# An antibody Fv against a DUF559 domain-containing protein

Target, a DUF559 domain-containing protein from Alphaproteobacteria: MPPIQTIRRARKLRRIMTPPEVILWQHLRRSPMGLKFRRQHPIGPYVLDFYRPSAKTGIEIDGAVNDMGENPEHDLHRNAWLCEHGIAIIRIPAREVLRTPETAVAALVSTCQR

Starting Fv, with VH and VL each numbered sequentially: VH: QVQLQESGPGLVKPSETLSLTCTVSGFSVSSYDLHWVRQAPGKGLEWLGVIEDEGKTNYNTPFTSRLTISVDTSKNQFSLKLSSVTAADTAVYYCARWPSGDFDHWGQGTLVTVSS VL: EIVLTQSPDFQSVTPKEKVTITCRASQSAQWLLHWYQQKPDQSPKLLIKHAEFLESGIPSRFSGSGSGTDFTLTINSLEAEDAATYYCQQSYPKPWTFGQGTKLEIK

A model of the two together, with the target as the first chain:
Amino acid sequence: MPPIQTIRRARKLRRIMTPPEVILWQHLRRSPMGLKFRRQHPIGPYVLDFYRPSAKTGIEIDGAVNDMGENPEHDLHRNAWLCEHGIAIIRIPAREVLRTPETAVAALVSTCQR
Amino acid sequence: QVQLQESGPGLVKPSETLSLTCTVSGFSVSSYDLHWVRQAPGKGLEWLGVIEDEGKTNYNTPFTSRLTISVDTSKNQFSLKLSSVTAADTAVYYCARWPSGDFDHWGQGTLVTVSS
Amino acid sequence: EIVLTQSPDFQSVTPKEKVTITCRASQSAQWLLHWYQQKPDQSPKLLIKHAEFLESGIPSRFSGSGSGTDFTLTINSLEAEDAATYYCQQSYPKPWTFGQGTKLEIK
Repeated sequence: MPPIQTIRRARKLRRIMTPPEVILWQHLRRSPMGLKFRRQHPIGPYVLDFYRPSAKTGIEIDGAVNDMGENPEHDLHRNAWLCEHGIAIIRIPAREVLRTPETAVAALVSTCQR
Repeated sequence: QVQLQESGPGLVKPSETLSLTCTVSGFSVSSYDLHWVRQAPGKGLEWLGVIEDEGKTNYNTPFTSRLTISVDTSKNQFSLKLSSVTAADTAVYYCARWPSGDFDHWGQGTLVTVSS
Repeated sequence: EIVLTQSPDFQSVTPKEKVTITCRASQSAQWLLHWYQQKPDQSPKLLIKHAEFLESGIPSRFSGSGSGTDFTLTINSLEAEDAATYYCQQSYPKPWTFGQGTKLEIK
């Protein structure tokens, strides 16, 4: 079970999504190709933008937002922690979600079905 | 190959219910948020409302008491009912789909005139 | 509810001129603002999504910019076929709203 502090952060973040997160969630909430996603999922000391529990796979939108929690050194520790705990990460550029959202979703779904 | 097409009576009497159906092809009505938008003659576009997954709806404020949007997945259609119409409801009615961030496909529109 | 106010309401323009249309939102729409073109007796056609992203198949003379409350559609060498009415639309909070429209005619 994630720490209570991480659960509290996830609940707060779910109220305030960036535009790329809103756009991507509009597709993911419909369970494309039967794939089930959660948004703003707490995991260990971190919160993932989206998470697919059945495959222990996180989905992250890169370059979407302000500098909160996304500096290079923090990202390295986060990636190492996730890797050590068996969590795969799929990264999607924010500009591609904004530019061609259906294509970005199709690529994500294709990756998830491999 | 994605198409939306509105159908229904072109003339409706005041105080009656305006009823339109949007028939879609090239996609499933259950896979997209589906909207109605109207345009009075010589006027701008007005968003009426949406039906989302699991039948959840959201209507523009002036229409909350008069508007019903529903979906029939077996026919791949969704529909609009607007009750208690007046001449102010005379407009071209469009159905449109929303995949994300835009209305990417629209029906051709159907004029509904409210007149006695 | 976010009110979108376009400027100008109407403009008569000469081919090859640069045309700028503005859309001002009464509250922030962030980047969730879109531009449509509508020709007489036709359905609206998407030009620009999310403030700046050109829809596939739309000529590169069209561009969009802005965020928050101030948005701009630019046509960088108007062609005769661009005579139409242009609408901005926001998709941030419901109810979703359209601007009142900007009509462009050819001189």

Every structure and effect reported here rests on a computed prediction of the interface, not on measurement.

## The light-chain loops

The first variant carried VL Q30G in CDR-L1. The starting design, which served as the baseline, could not be placed reliably on the target, so VL Gln30 had no assignable partner. Predicted binding went down. The variant's placement was also uncertain, leaving no contacts to explain the loss, and the change was dropped.

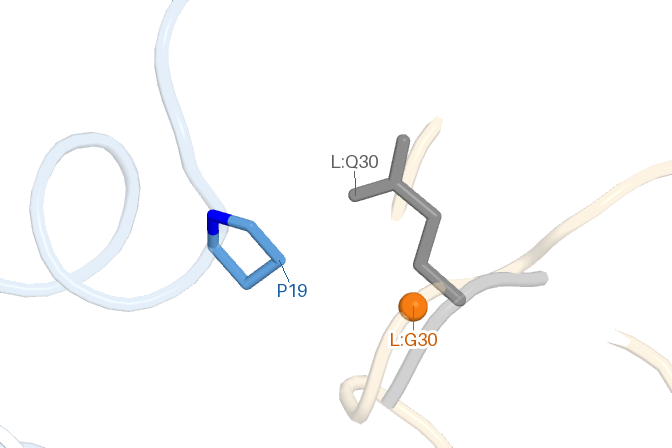
VL Q30G near target Pro19, with the old side chain in gray, the new one in orange and the target in blue. Here and below, any dashes link polar atoms that lie close in one sampled model; the text goes by what most predictions agree on, which may be fewer bonds.

VL F53Y added a hydroxyl to a CDR-L2 phenylalanine whose contacts were likewise unknown. In predicted binding, this variant underperformed the baseline. Again no dependable structure emerged to suggest why, and the phenylalanine stayed.

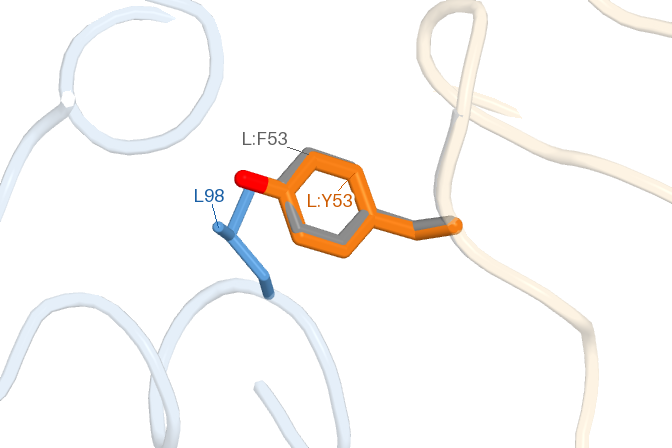
VL F53Y near target Leu98, with the earlier binder laid onto the variant's pose.

## The heavy chain against target Val22 to Arg30

VH G101Y put a large aromatic residue into CDR-H3, replacing a glycine with no established contacts. The modelled complex was likely far tighter than with the baseline. The Fv now took a defined position, with VH Tyr101 lying against Val22, Ile23 and Gln26 on a target helix. Glycine offers no side chain and leaves a loop flexible, so replacing it probably supplied contact surface, steadied CDR-H3, or both. This variant became the baseline.

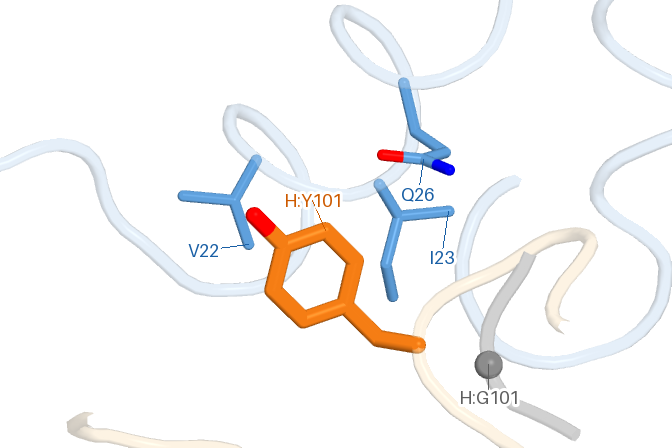
VH G101Y with target Val22, Ile23 and Gln26.

In the same loop, VH W98D replaced a tryptophan that was linked to target Gln26 by a backbone hydrogen bond. Predicted binding was improved. VH Asp98 hydrogen-bonded to Gln26, while VH Tyr32 came against target Glu102, VH Glu52 formed a salt bridge with target Arg29, and VH Asp53 settled against that arginine. VH Ser100 lost its hydrogen bond to target His27. A short carboxylate probably suited the glutamine's amide better than a bulky indole did, and the change was carried forward.

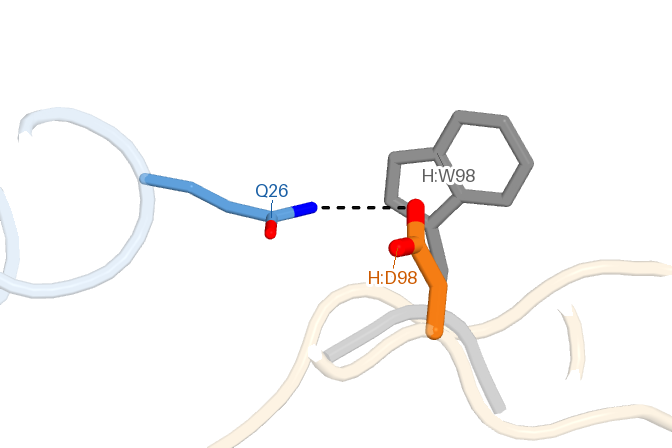
VH W98D with target Gln26.

VH S30W enlarged a CDR-H1 serine that shared a backbone hydrogen bond with target Arg30. The computed interaction was essentially unaffected. Tryptophan kept the same bond and added nothing, suggesting that the side chain mattered little here. The baseline kept its serine.

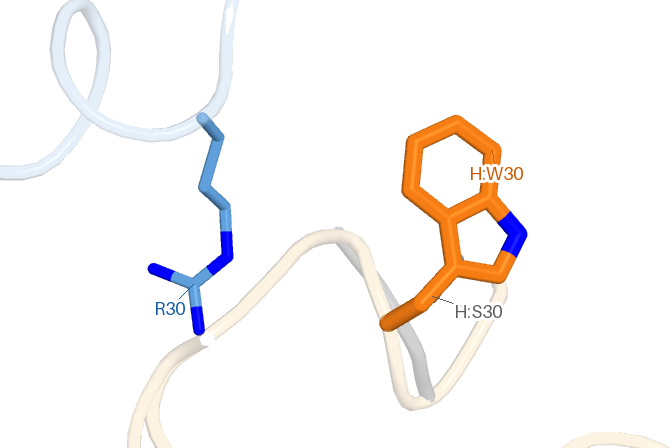
VH S30W with target Arg30.

## The nonpolar surface around target Pro19, Ile23 and Leu98

VL L32Y exchanged a CDR-L1 leucine that rested on target Pro19 and Ile23. Predicted binding fell steeply. The tyrosine touched target Pro19 and Leu98, and the Fv shifted. VH Asp53 gained a salt bridge to target Arg30, but VH Asp33 lost its bridge to target Arg29, and VH Tyr32 lost its backbone bond to Arg30 and its packing on target Glu102. The ring was probably too large for the leucine's place, with consequences that reached the heavy chain. The change was discarded.

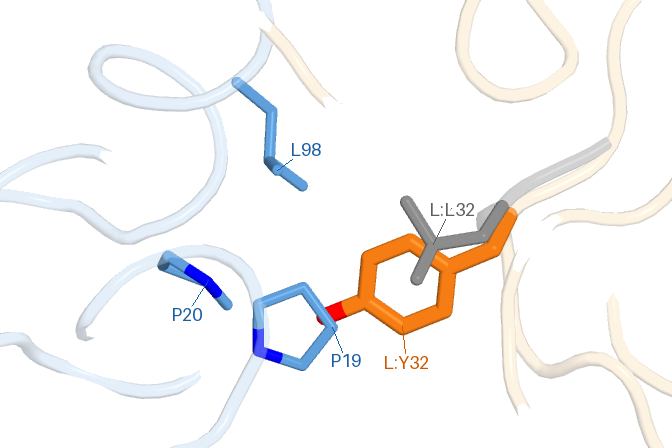
VL L32Y with target Pro19, Pro20 and Leu98, the earlier binder laid onto the variant's pose.

VL F53W widened an aromatic residue that by now lay against target Arg95, Leu98 and Arg99. The variant's predicted binding paralleled the baseline's. The tryptophan met target Thr100 instead, and the Fv moved, with CDR-H1 trading backbone hydrogen bonds to target Arg30 for ones to Arg29. Gains and losses apparently balanced, and phenylalanine was retained.

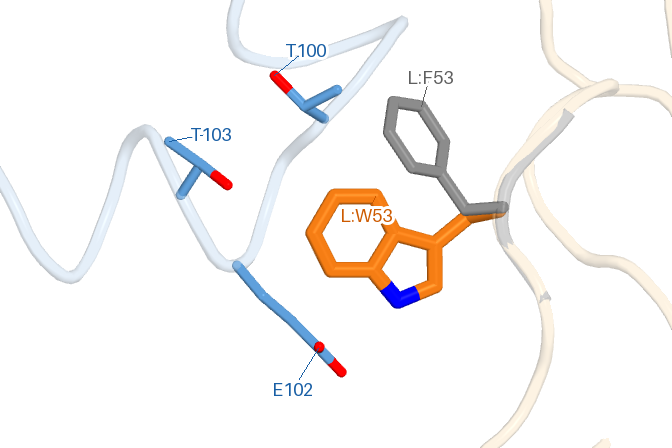
VL F53W with target Thr100, Glu102 and Thr103, the earlier binder laid onto the variant's pose.

VL W31V shrank a CDR-L1 residue that leaned on target Pro19. The complex was predicted to be tighter than with the baseline. Valine kept that contact and also reached target Leu98. A compact, branched side chain seems to have fitted these nonpolar residues better than the broad indole. This change joined VH G101Y and VH W98D in the baseline.

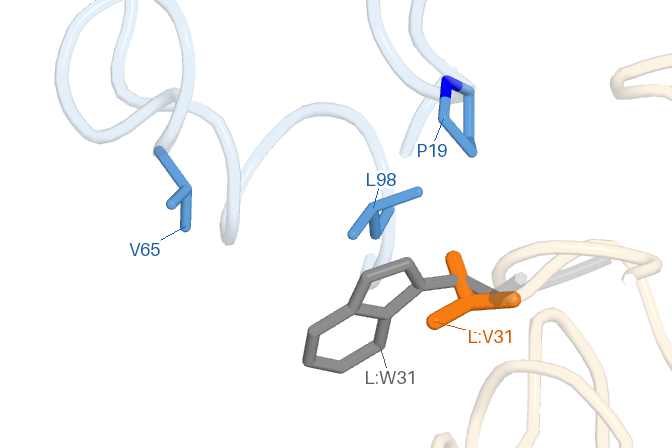
VL W31V with target Pro19, Val65 and Leu98.

VH Y101L removed the ring that covered target Val22, Ile23 and Gln26. Modelled binding was preserved. Leucine still touched Val22 and Ile23 and made a backbone hydrogen bond with Gln26, while another backbone bond to that glutamine passed from VH Ser100 to VH Asp98. An aromatic ring therefore appeared unnecessary, although tyrosine stayed in the baseline.

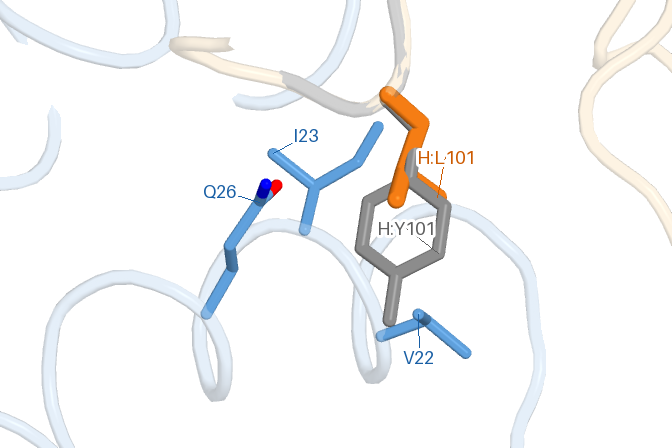
VH Y101L with target Val22, Ile23 and Gln26.

VL H50L replaced a CDR-L2 histidine that sat against target Ile23 and Leu98 and hydrogen-bonded to the backbone of the latter. In the prediction, interaction with the target was strongly disfavoured. The variant had no reliable docking position, so its contacts could not be read. Leucine is hydrophobic but cannot reproduce the imidazole's hydrogen bond or flat shape, either of which may have helped locate the light chain. Histidine was kept.

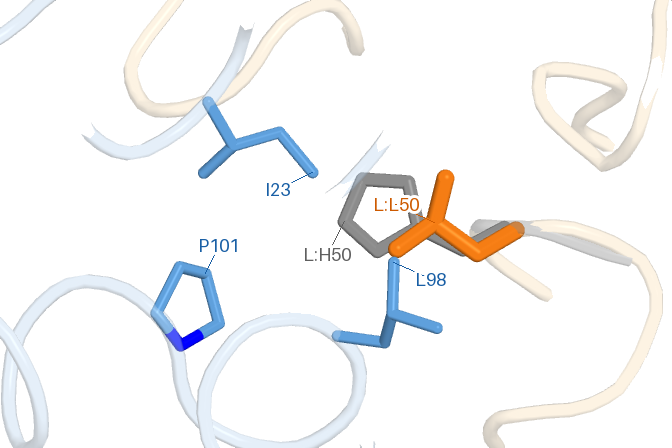
VL H50L with target Ile23, Leu98 and Pro101, the variant laid onto the baseline's pose.

VL F53Y was then made on the current baseline, where the phenylalanine touched target Arg95, Leu98 and Arg99. Predicted binding stayed put. Tyrosine held the same partners, although the salt bridge from VL Glu52 to target Arg95 disappeared. The hydroxyl seemed to bring no benefit and was not adopted. The same change had been unfavourable in the starting design, so its effect apparently depended on the surrounding sequence.

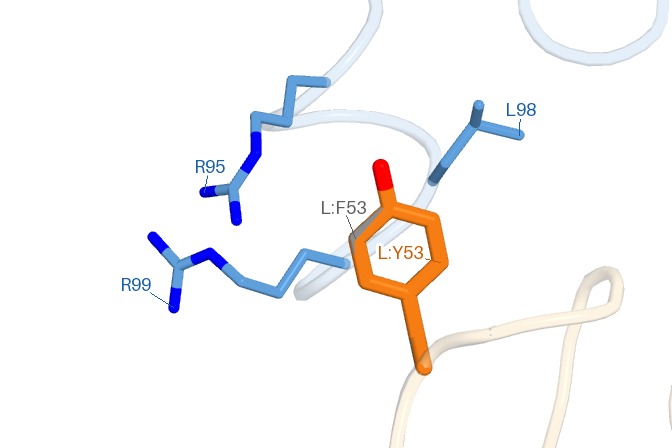
VL F53Y with target Arg95, Leu98 and Arg99.

## The CDR3 loops

VL Y92L altered a CDR-L3 tyrosine that only grazed target Met17. The variant matched the baseline in computed binding. Leucine found no consistent partner, suggesting that this peripheral position contributed little, and the change was not kept.

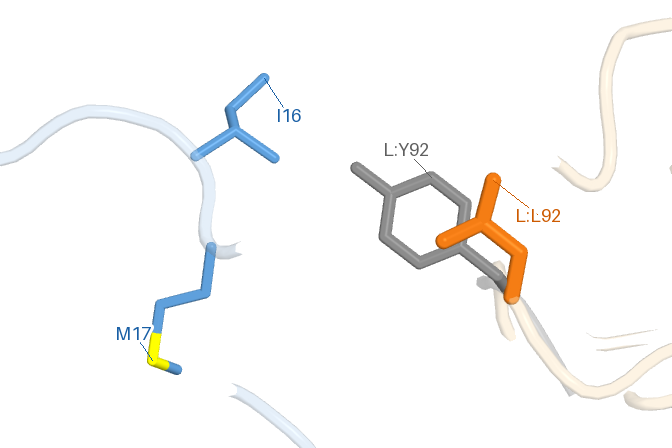
VL Y92L with target Ile16 and Met17.

VH P99G put a flexible residue in place of a proline that lay against target Glu102 and shared a backbone hydrogen bond with target His27. The modelled complex was likely about as tight as before. Glycine only brushed target Gln26, His27 and Glu102. VH Tyr32 lost its hold on Glu102, and VH Glu52 its bridge to target Arg29. New contacts may have compensated, including those of VH Ser100 with His27 and VL Leu32 with target Ile23. Proline remained.

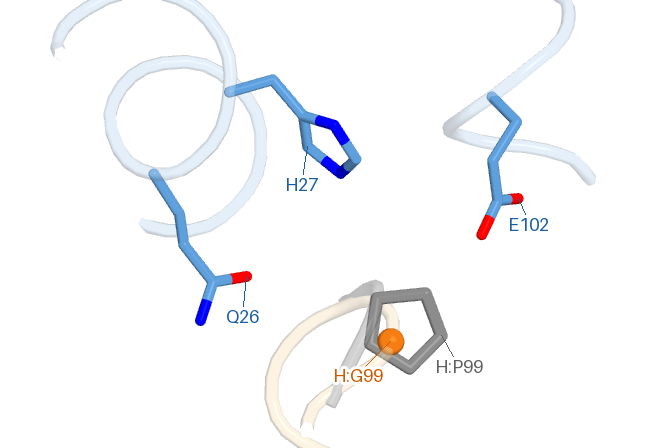
VH P99G with target Gln26, His27 and Glu102.

VH Y101N placed a small polar residue where tyrosine covered target Val22, Ile23 and Gln26. Predicted binding was preserved. Asparagine gave up the packing but hydrogen-bonded to Gln26 through both backbone and side chain. VH Ser100 gained a bond to target His27, while VH Tyr32 and VH Arg97 lost contacts with target Glu102. Since tyrosine, leucine and asparagine fared alike, the earlier gain probably came from replacing glycine more than from any particular chemistry. The baseline was unchanged.

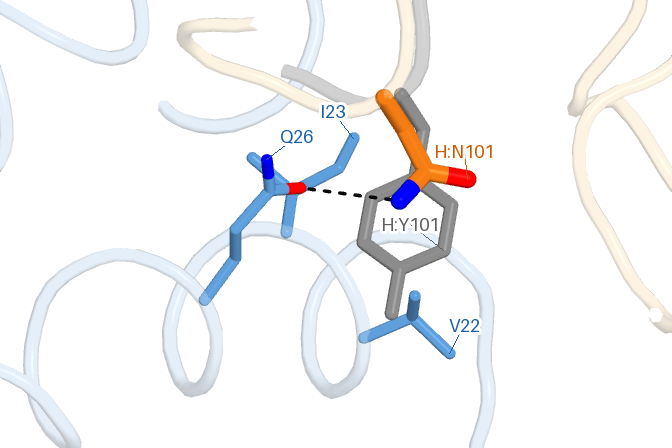
VH Y101N with target Val22, Ile23 and Gln26.

## The charged and polar contacts

VL K49M removed the charge from a framework lysine that hydrogen-bonded to the backbone of target Arg99. The interaction was predicted to be strongly disfavoured, and the Fv could no longer be placed with confidence. Methionine has a similar shape but no amino group, which points to the hydrogen bond or the charge as the likely missing element. Lysine was retained.

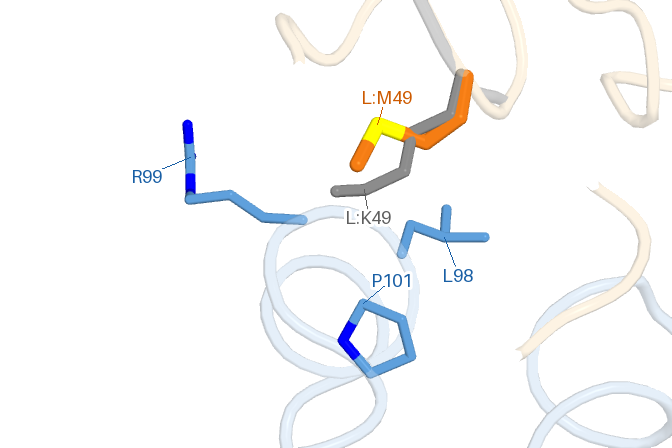
VL K49M with target Leu98, Arg99 and Pro101, the variant laid onto the baseline's pose.

VH D33R reversed the charge of a CDR-H1 aspartate that formed salt bridges with target Arg29 and Arg30 and a hydrogen bond with target Gln26. Predicted binding dropped sharply. The new arginine still bonded to Gln26, but the salt bridges were gone, the Fv shifted, and VH Glu52 also parted from Arg29. Repulsion from the target's arginines was the likely cause, and fresh contacts such as VH Tyr101 on target Pro19 did not make up for it. Aspartate stayed.

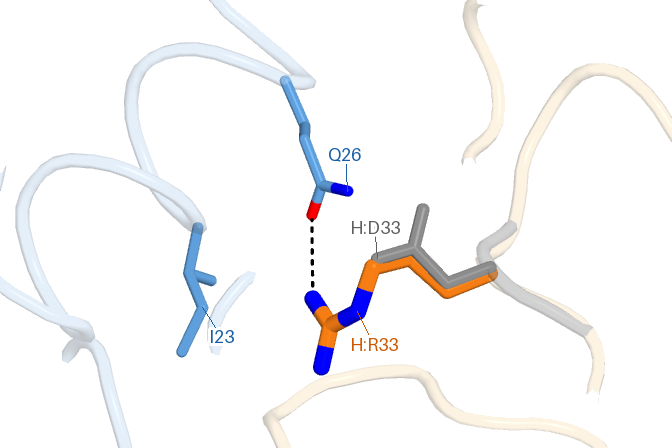
VH D33R with target Ile23 and Gln26, the earlier binder laid onto the variant's pose.

VH D98L substituted a nonpolar side chain of similar shape for the aspartate bonded to target Gln26. This variant underperformed the baseline in predicted binding. The leucine made no lasting contact, and VH Ser100 lost its contacts with target Ile23 and Gln26, although VL Leu32 gained packing on target Val22 and Ile23. Together with the tryptophan result, this suggested a preference for a small hydrogen-bond acceptor, and aspartate was kept.

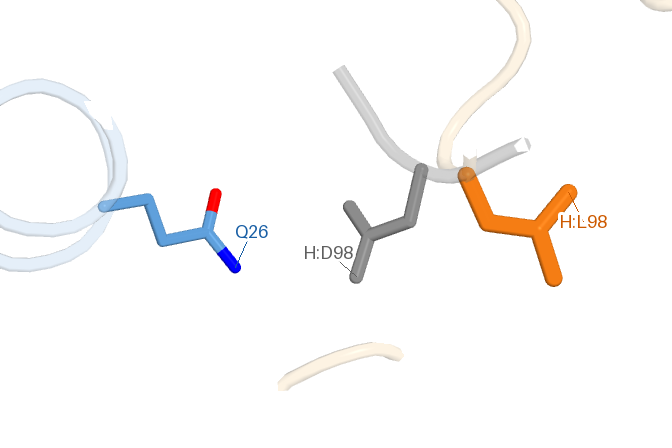
VH D98L with target Gln26.

VH P99Q introduced a polar side chain at the proline that touched target Glu102 and had a backbone bond with target His27. The modelled interaction was about unaffected. Glutamine kept the bond but not the packing, and VH Arg97 lost its salt bridge to Glu102. In possible compensation, VH Asp104 no longer sat near that like charge, and VH Ser100 bonded to His27. Proline was retained.

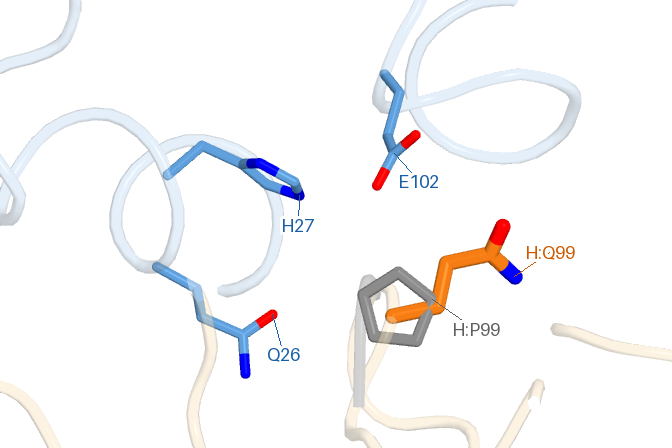
VH P99Q with target Gln26, His27 and Glu102.

## The whole interface

The best design overall combined VH W98D, VH G101Y and VL W31V. It had a confidently modelled interface and was predicted to bind far better than the starting Fv.

Its sequence: VH: QVQLQESGPGLVKPSETLSLTCTVSGFSVSSYDLHWVRQAPGKGLEWLGVIEDEGKTNYNTPFTSRLTISVDTSKNQFSLKLSSVTAADTAVYYCARDPSYDFDHWGQGTLVTVSS VL: EIVLTQSPDFQSVTPKEKVTITCRASQSAQVLLHWYQQKPDQSPKLLIKHAEFLESGIPSRFSGSGSGTDFTLTINSLEAEDAATYYCQQSYPKPWTFGQGTKLEIK

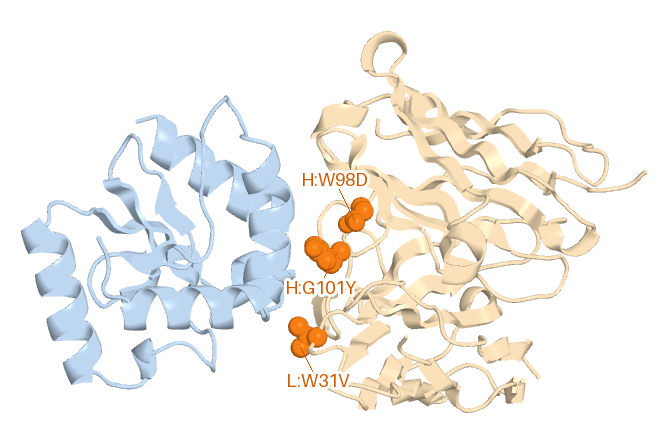
The final complex, with the target in pale blue, the binder in pale orange and the side chains that differ from the start as orange spheres.

On the heavy chain, the predictions favoured acidic residues facing target Arg29 and Arg30, most clearly VH Asp33, with the untested VH Glu52 and VH Asp53 alongside. They favoured a short acceptor, VH Asp98, at target Gln26, and a residue other than glycine at VH position 101, where tyrosine, leucine and asparagine all served.

On the light chain, they favoured modest aliphatic side chains, VL Val31 and VL Leu32, over target Pro19. VL Lys49 and VL His50 supplied the preferred polar partners for the backbone of target Arg99 and Leu98. VH positions 30 and 99 and VL position 92 tolerated the changes tried, and VL position 53 accepted other aromatic residues once the Fv had a defined position.

The predictions argued against large rings at VL positions 31 and 32, nonpolar replacements at VL positions 49 and 50 or VH position 98, glycine at VH position 101, and positive charge at VH position 33. Glycine at VL position 30 was also unfavourable, though it was tried only in the starting design.